Scientist: The target is a KOW domain-containing protein from Bradyrhizobium: MSGSTQTNPRFPPGSRIQVKPTAGPRLAGKTGRVVGVGYYPKSLRVVLDGSKAPITLHADYVVVIDE

The starting nanobody, numbered sequentially, is: EVQLVESGGGLVQPGGSLRLSCAASGFSISDFYFIHWVRRAPGKGEELVARIDPRFGYTYYADSVKGRFTISADISKNTAYLQMNSLRVEDTAVYYCARSYPFDIESVSISDVDHWGQGTLVTVSS

Computed backbone of the complex, before any changes:
């Protein structure tokens, strides 16, 4: 089944996320929102709070949090 | 002390193969680091060739090497590798191993590298 939707069911667009400590000191603890999937398998396109530009993170670096 | 020591460079004919090694010491490659291969061709700037997060196996490749080069890591040997197949004259460069903290995995910037190896020369010539 080919996926054309550009979504990850665990992290639908708009999901509130926090970056895990295992992503290292530059990213750990930062929060943001998912805007889609990234180019690479298991990656997410996210906009971190305070940033205008999206970045791509591996899904293993983040957890869903409540607003 | 953090060190990265590259090896495996040499002279090879076009179409040939080489495997580069990057032996790390002073840290574990299974920590929260990206390991990079960066090359500097004569008279040219630095190009990010490949990158790996050894913990998860996530990789990046420059378009110029996709399908020909493979980055890998062996955590038990604390070593990263670059398998280079179907080599071309334009692959001639000094190849450096480097580490950085993770950031945007679609970024090709190497401004976050905090340690570099000494480099190993790869010459592709008939």
């Amino acid at each position: 089944m080919s996926g054309s939707t550009q979504t990850n069911p665990r992290f639908p667009p708009g999901s509130r996320i926090q970056v895990k400590p295992t992503a290292g000191p530059r990213l750990a603890g930062k929060t943001g929102r998912v805007v889609g999937v990234g180019y690479y398998p298991k990656s997410l396109r996210v906009v971190l709070d305070g940033s205008k530009a999206p970045i791509t993170l591996h899904a293993d670096y983040v957890v869903v949090i409540d607003e | 002390e953090v060190q990265l020591v590259e090896s495996g460079g040499g002279l090879v004919q076009p179409g040939g193969s080489l495997r580069l090694s990057c032996a790390a010491s002073g840290f574990s490659i299974s920590d929260f680091y990206f390991i990079h291969w960066v090359r500097r061709a004569p008279g040219k700037g630095e190009e990010l060739v490949a990158r790996i997060d050894p913990r998860f196996g996530y990789t990046y490749y420059a378009d110029s090497v996709k399908g020909r080069f493979t980055i890998s890591a062996d955590i038990s040997k604390n070593t990263a590798y670059l398998q280079m197949n179907s080599l071309r004259v334009e692959d001639t460069a000094v190849y450096y191993c480097a580490r950085s903290y993770p950031f945007d995995i679609e970024s090709v910037s190497i401004s976050d590298v905090d340690h570099w190896g000494q480099g190993t020369l790869v010459t592709v010539s008939s």

Colleague: All structures and binding outcomes here are predictions, with no measurements behind them.

Scientist: How does the nanobody variant E106D+D112G compare with the start in affinity?

Colleague: It is predicted to fall far short. E106 hydrogen-bonds to the target's Y39 backbone and T56 and pairs with its R45, while D112 pairs with target R26. The variant cannot be placed reliably. Shortening one acid and removing the other could each be costly.

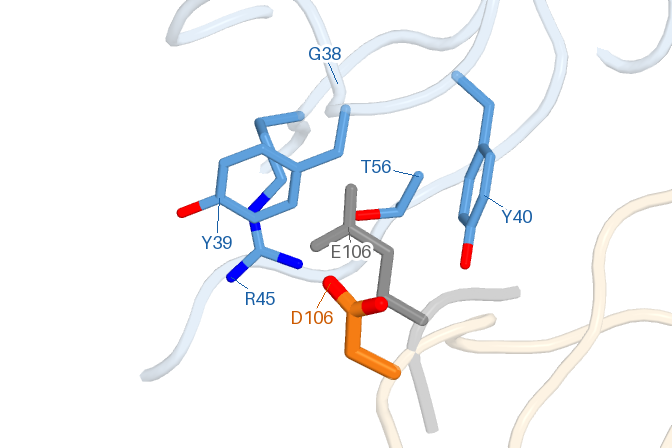
E106D near target Y39, Y40, R45 and T56, with the old side chain gray, the new one orange and target residues blue. Throughout, dashed lines are the polar contacts of just the one model drawn; only those that persist from model to model count as bonds in the text.

Scientist: Does D53S make it a better binder?

Colleague: No, predicted binding is about the same, so the start remains the current lead. Serine loses the hydrogen bond to target Y61, while binder Y101 gains contacts with target A23 and G24, perhaps compensating.

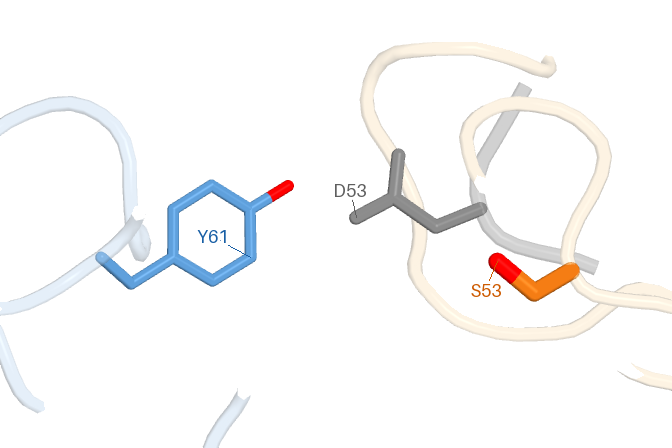
D53S beside target Y61.

Scientist: Does binding go down after F56Y?

Colleague: Yes, it is predicted to drop. F56 rests against target D60 and Y61. An added hydroxyl may fit poorly there, but the variant's placement is too uncertain to tell.

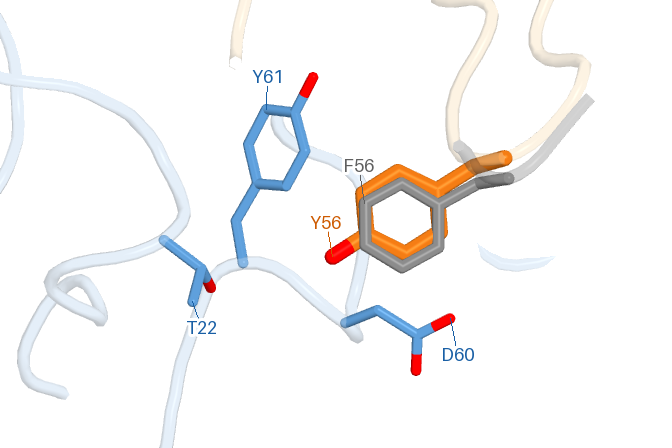
F56Y near target T22, D60 and Y61.

Scientist: Is F103Y tolerated without loss of affinity?

Colleague: Yes, and computed affinity even improves, making this the current lead. Both rings touch target R26, L27 and I55, so the contacts don't explain the gain.

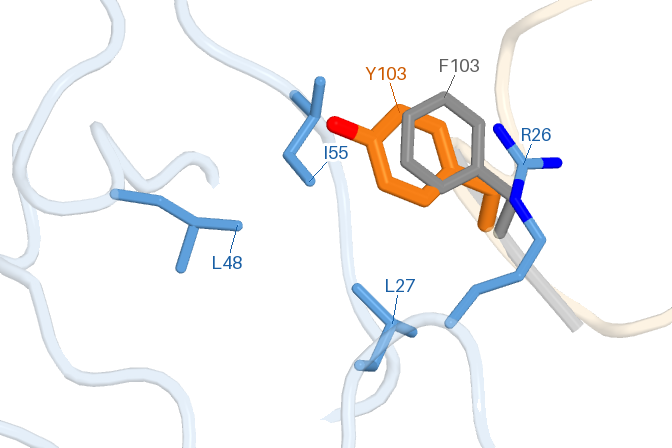
F103Y among target R26, L27, L48 and I55.

Scientist: Does D53F outperform the current lead?

Colleague: Yes, in the predictions, and it carries forward. In this background, neither residue at 53 touches the target steadily. The benefit may be indirect: binder F32 now meets target Y61, and Y103 reaches target G24 and the R26 backbone.

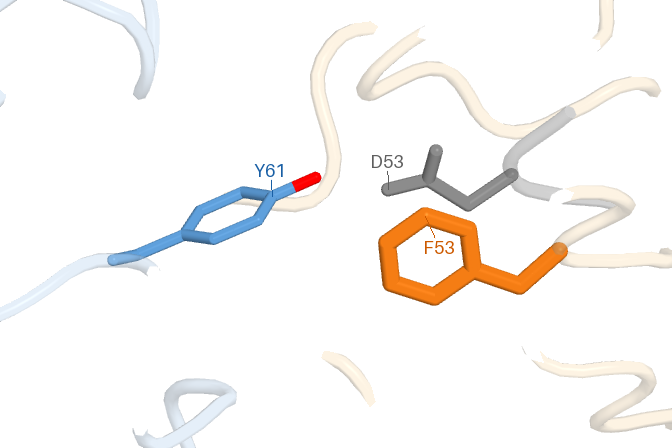
D53F beside target Y61.

Scientist: How does D104W compare?

Colleague: Its predicted binding is far weaker. D104 lies against target I55 and hydrogen-bonds to the backbone of T56, on a target strand. The variant has no dependable fit, possibly because bulky tryptophan cannot accept a hydrogen bond as aspartate does.

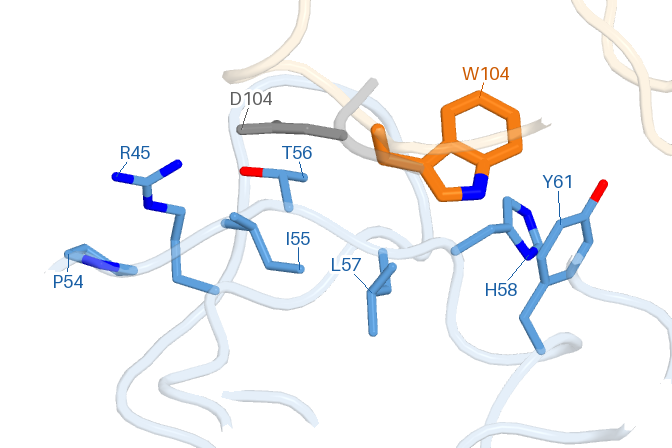
D104W laid onto the earlier design's pose, near target I55, T56 and L57.

Scientist: Does D104T make a better binder?

Colleague: No, a far worse one is predicted, with no clear binding arrangement. Threonine is small and polar, so bulk alone seems an insufficient explanation. Aspartate's charge or geometry may matter beside that strand.

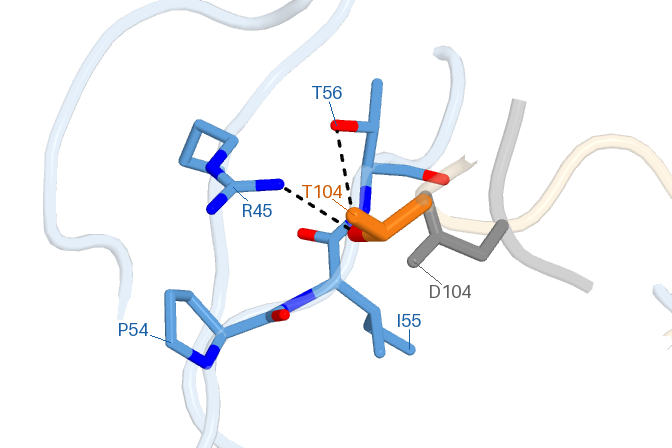
D104T near target R45, P54, I55 and T56.

Scientist: Does binding drop with D104L+I105M?

Colleague: Yes, modelled binding drops steeply, and the placement is uncertain. I105 touches target Y40 and pairs backbone to backbone with target T56. Losing D104 is a plausible cause, given the single replacements there, but methionine's share is unknown.

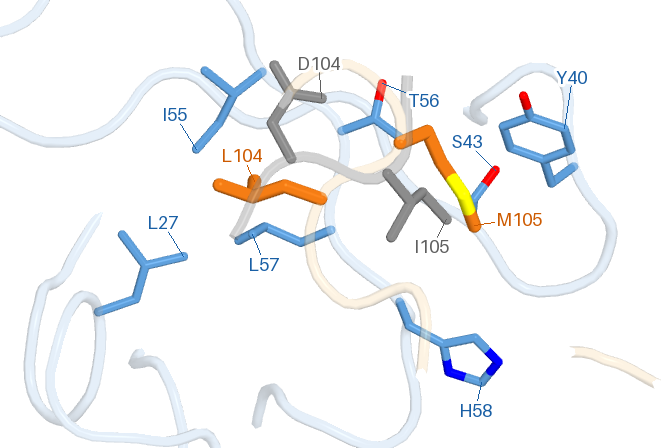
D104L+I105M near target Y40, I55, T56 and H58.

Scientist: Is F56T tolerated?

Colleague: No, much of the predicted affinity is lost. In the current lead, F56 sits against target H58 and D60. The variant gives no trustworthy complex, but threonine is probably too small to cover that surface.

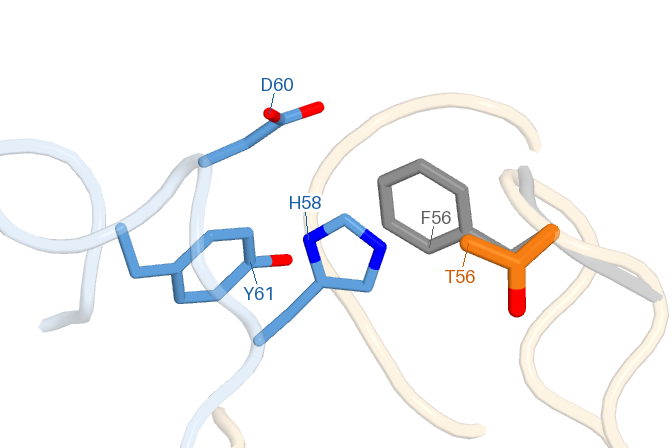
F56T laid onto the earlier design's pose, near target H58, D60 and Y61.

Scientist: Does reverting with Y103F beat the current lead?

Colleague: No, they are expected to bind alike, and Y103 stays. Phenylalanine gives up target G24 and the hydrogen bond to the R26 backbone but touches target I55. The hydroxyl's earlier advantage apparently depends on the surrounding sequence.

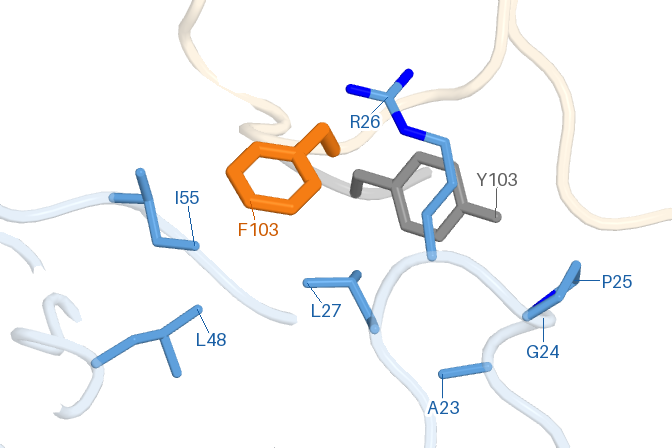
Y103F near target G24, R26, L27 and I55.

Scientist: Where does Y103S+D112Y stand in affinity?

Colleague: Far below the current lead, by prediction. Serine hydrogen-bonds to target R26 and touches L27, but offers much less surface than a ring. Y112 merely leans on R26, where aspartate forms a salt bridge. Either loss could be responsible.

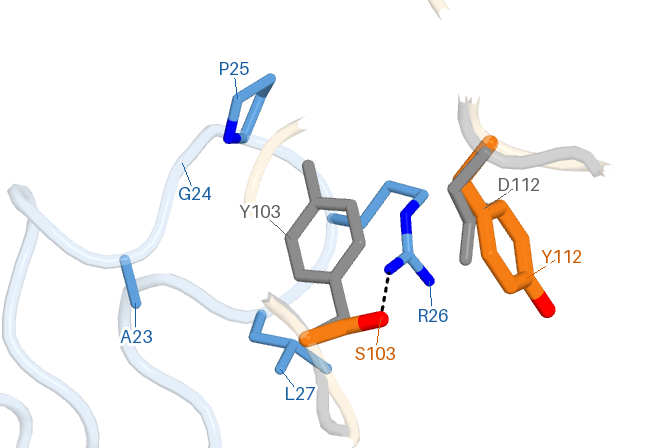
Y103S+D112Y near target G24, P25, R26 and L27.

Scientist: Does E106S improve the binder?

Colleague: No, it weakens computed binding. Serine hydrogen-bonds to target R45 and T56, but loses the salt bridge and the contacts with target Y39 and Y40. Glutamate's reach and charge both seem useful.

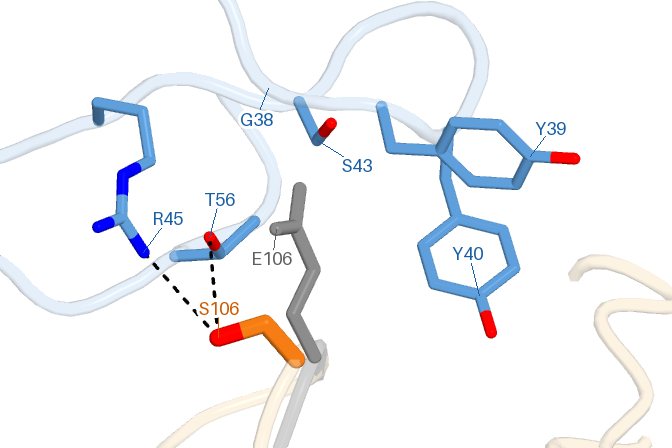
E106S near target Y39, Y40, R45 and T56.

Scientist: Does binding decline after Y58R?

Colleague: Yes, a large decline is predicted. Y58 nestles against target Y40, P41 and H58, hydrogen-bonding to H58 and the P41 backbone. Flexible, charged arginine presumably cannot reproduce that fit, though its own position is unresolved.

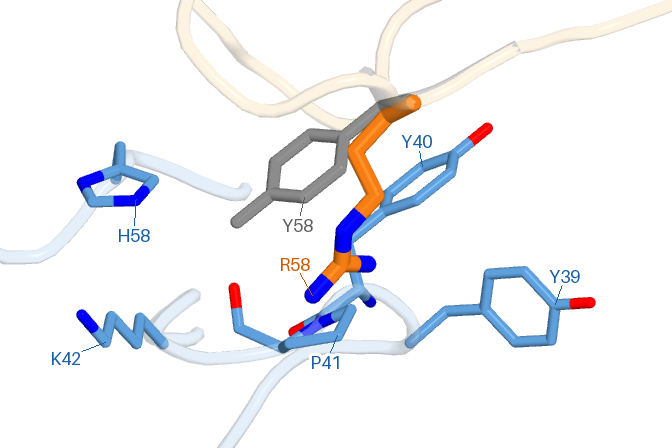
Y58R laid onto the earlier design's pose, near target Y40, P41, K42 and H58.

Scientist: Can the binder take I105L without losing affinity?

Colleague: Yes, predicted affinity rises, and this becomes the current lead. Leucine keeps the contacts with target Y40 and T56, including the backbone pairing, and adds target H58. Branching farther from the backbone may suit this spot better.

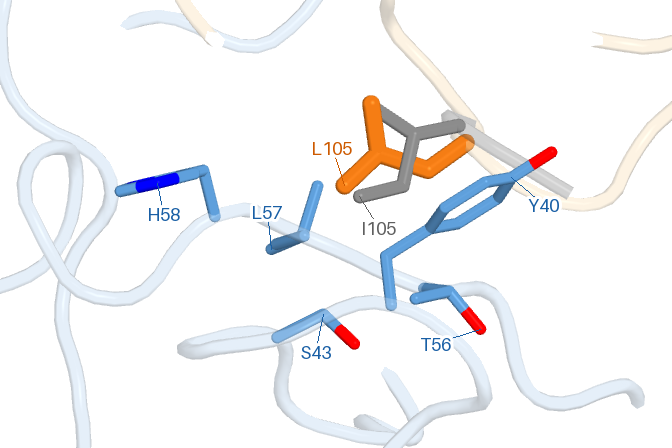
I105L among target Y40, T56, L57 and H58.

Scientist: Does F32R+Y58F outperform that?

Colleague: No, it is predicted to underperform badly. Arginine at 32 trades target Y61 for G24. Phenylalanine at 58 still touches target Y40 and H58 but loses P41 and the hydrogen bonds. Binder Y103 also loses its bond to the target backbone. The replacements' effects cannot be separated.

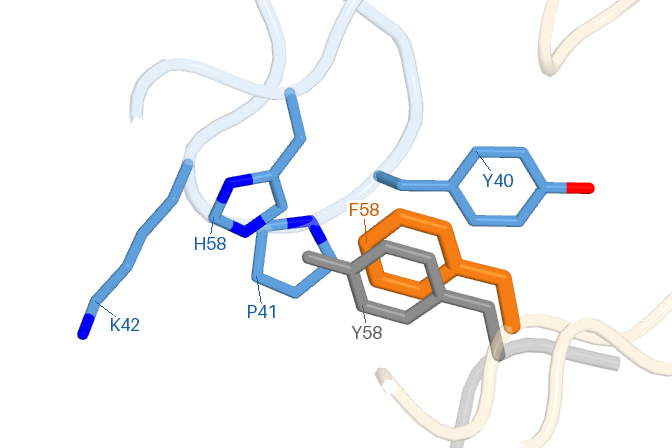
Y58F near target Y40, P41, K42 and H58.

Scientist: How does F32H+R55K compare with the current lead?

Colleague: It comes out ahead in modelled binding, and both replacements carry forward. Histidine touches target T22 and hydrogen-bonds to target Y61, while lysine gives up arginine's bond to Y61 and only grazes it. Binder F53 now meets that ring too. The pair may improve the fit around Y61, but neither earns the credit alone.

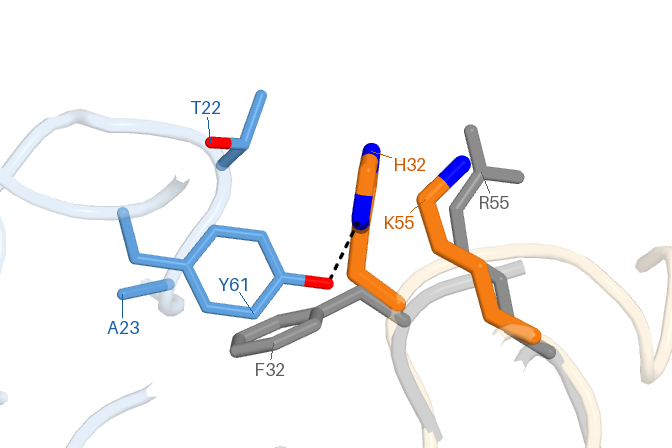
F32H+R55K near target T22, A23 and Y61.

Scientist: Is Y103F+D112G a better binder?

Colleague: No, it is expected to be worse. Both the hydrogen bond to target R26's backbone and the salt bridge to its side chain disappear. Since Y103F alone changes little in an earlier background, losing D112 is the likelier cause.

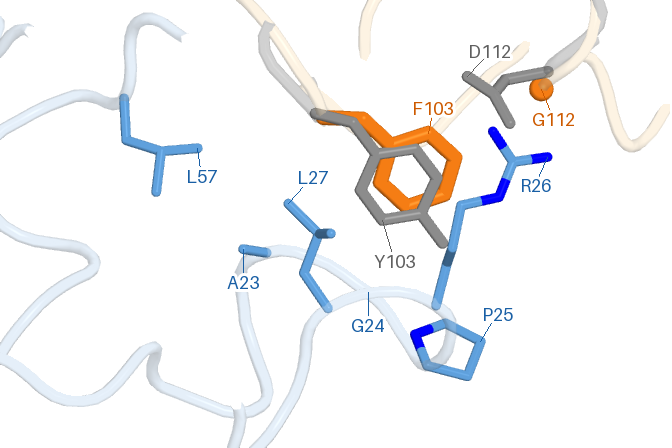
Y103F+D112G near target G24, R26 and L27.

Scientist: Does binding go down with Y103I?

Colleague: Yes, sharply, in the predictions. Isoleucine still touches target R26 and L27 but loses G24 and the hydrogen bond to the R26 backbone. Phenylalanine loses those too at little cost, which suggests the aromatic ring itself matters.

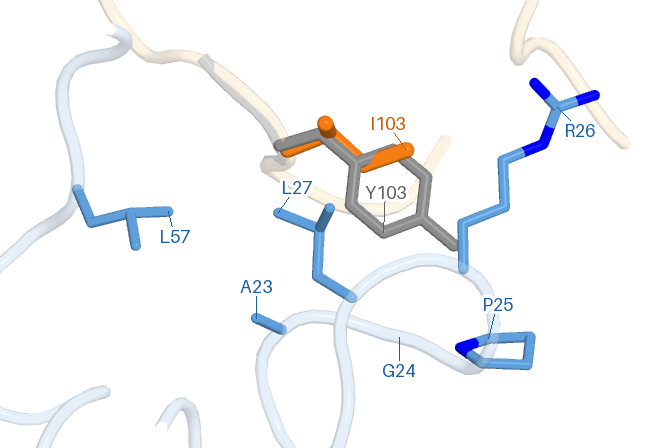
Y103I near target G24, R26, L27 and L57.

Scientist: Which design is best overall?

Colleague: The one carrying F32H+D53F+R55K+F103Y+I105L. Its interface is confidently modelled, and it is predicted to bind far better than the start: EVQLVESGGGLVQPGGSLRLSCAASGFSISDHYFIHWVRRAPGKGEELVARIFPKFGYTYYADSVKGRFTISADISKNTAYLQMNSLRVEDTAVYYCARSYPYDLESVSISDVDHWGQGTLVTVSS

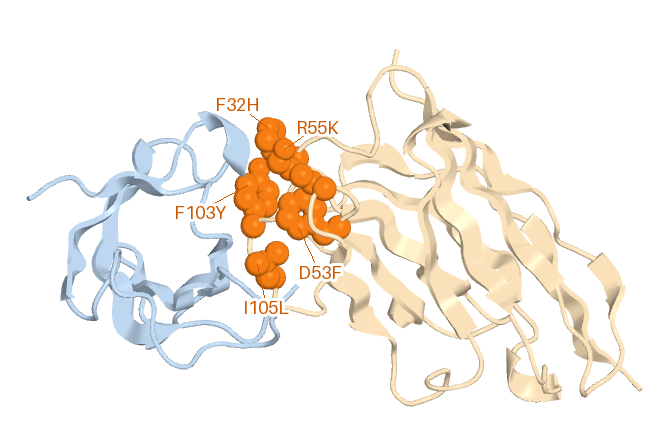
The final complex, with the target pale blue, the binder pale orange and side chains that differ from the start as orange spheres.

Scientist: What does this target want from a binder?

Colleague: The predictions favor a CDR3 lying along the target strand around T56. That means aspartate at 104 to bond with the strand's backbone, leucine at 105 against target Y40 and H58, and glutamate at 106 to reach target Y39. Around target R26, they favor an aromatic ring at 103 and probably an acid at 112.

In CDR2, they favor phenylalanine at 56 and tyrosine at 58, both touching target H58. Around target Y61, they favor the binder's F53 and the H32 and K55 combination.

They argue against swapping out D104, shortening E106 to serine, or putting nonaromatic side chains at 56, 58 or 103. Even similar rings need judging by site: tyrosine matches or beats phenylalanine at 103, but lowers predicted binding at 56.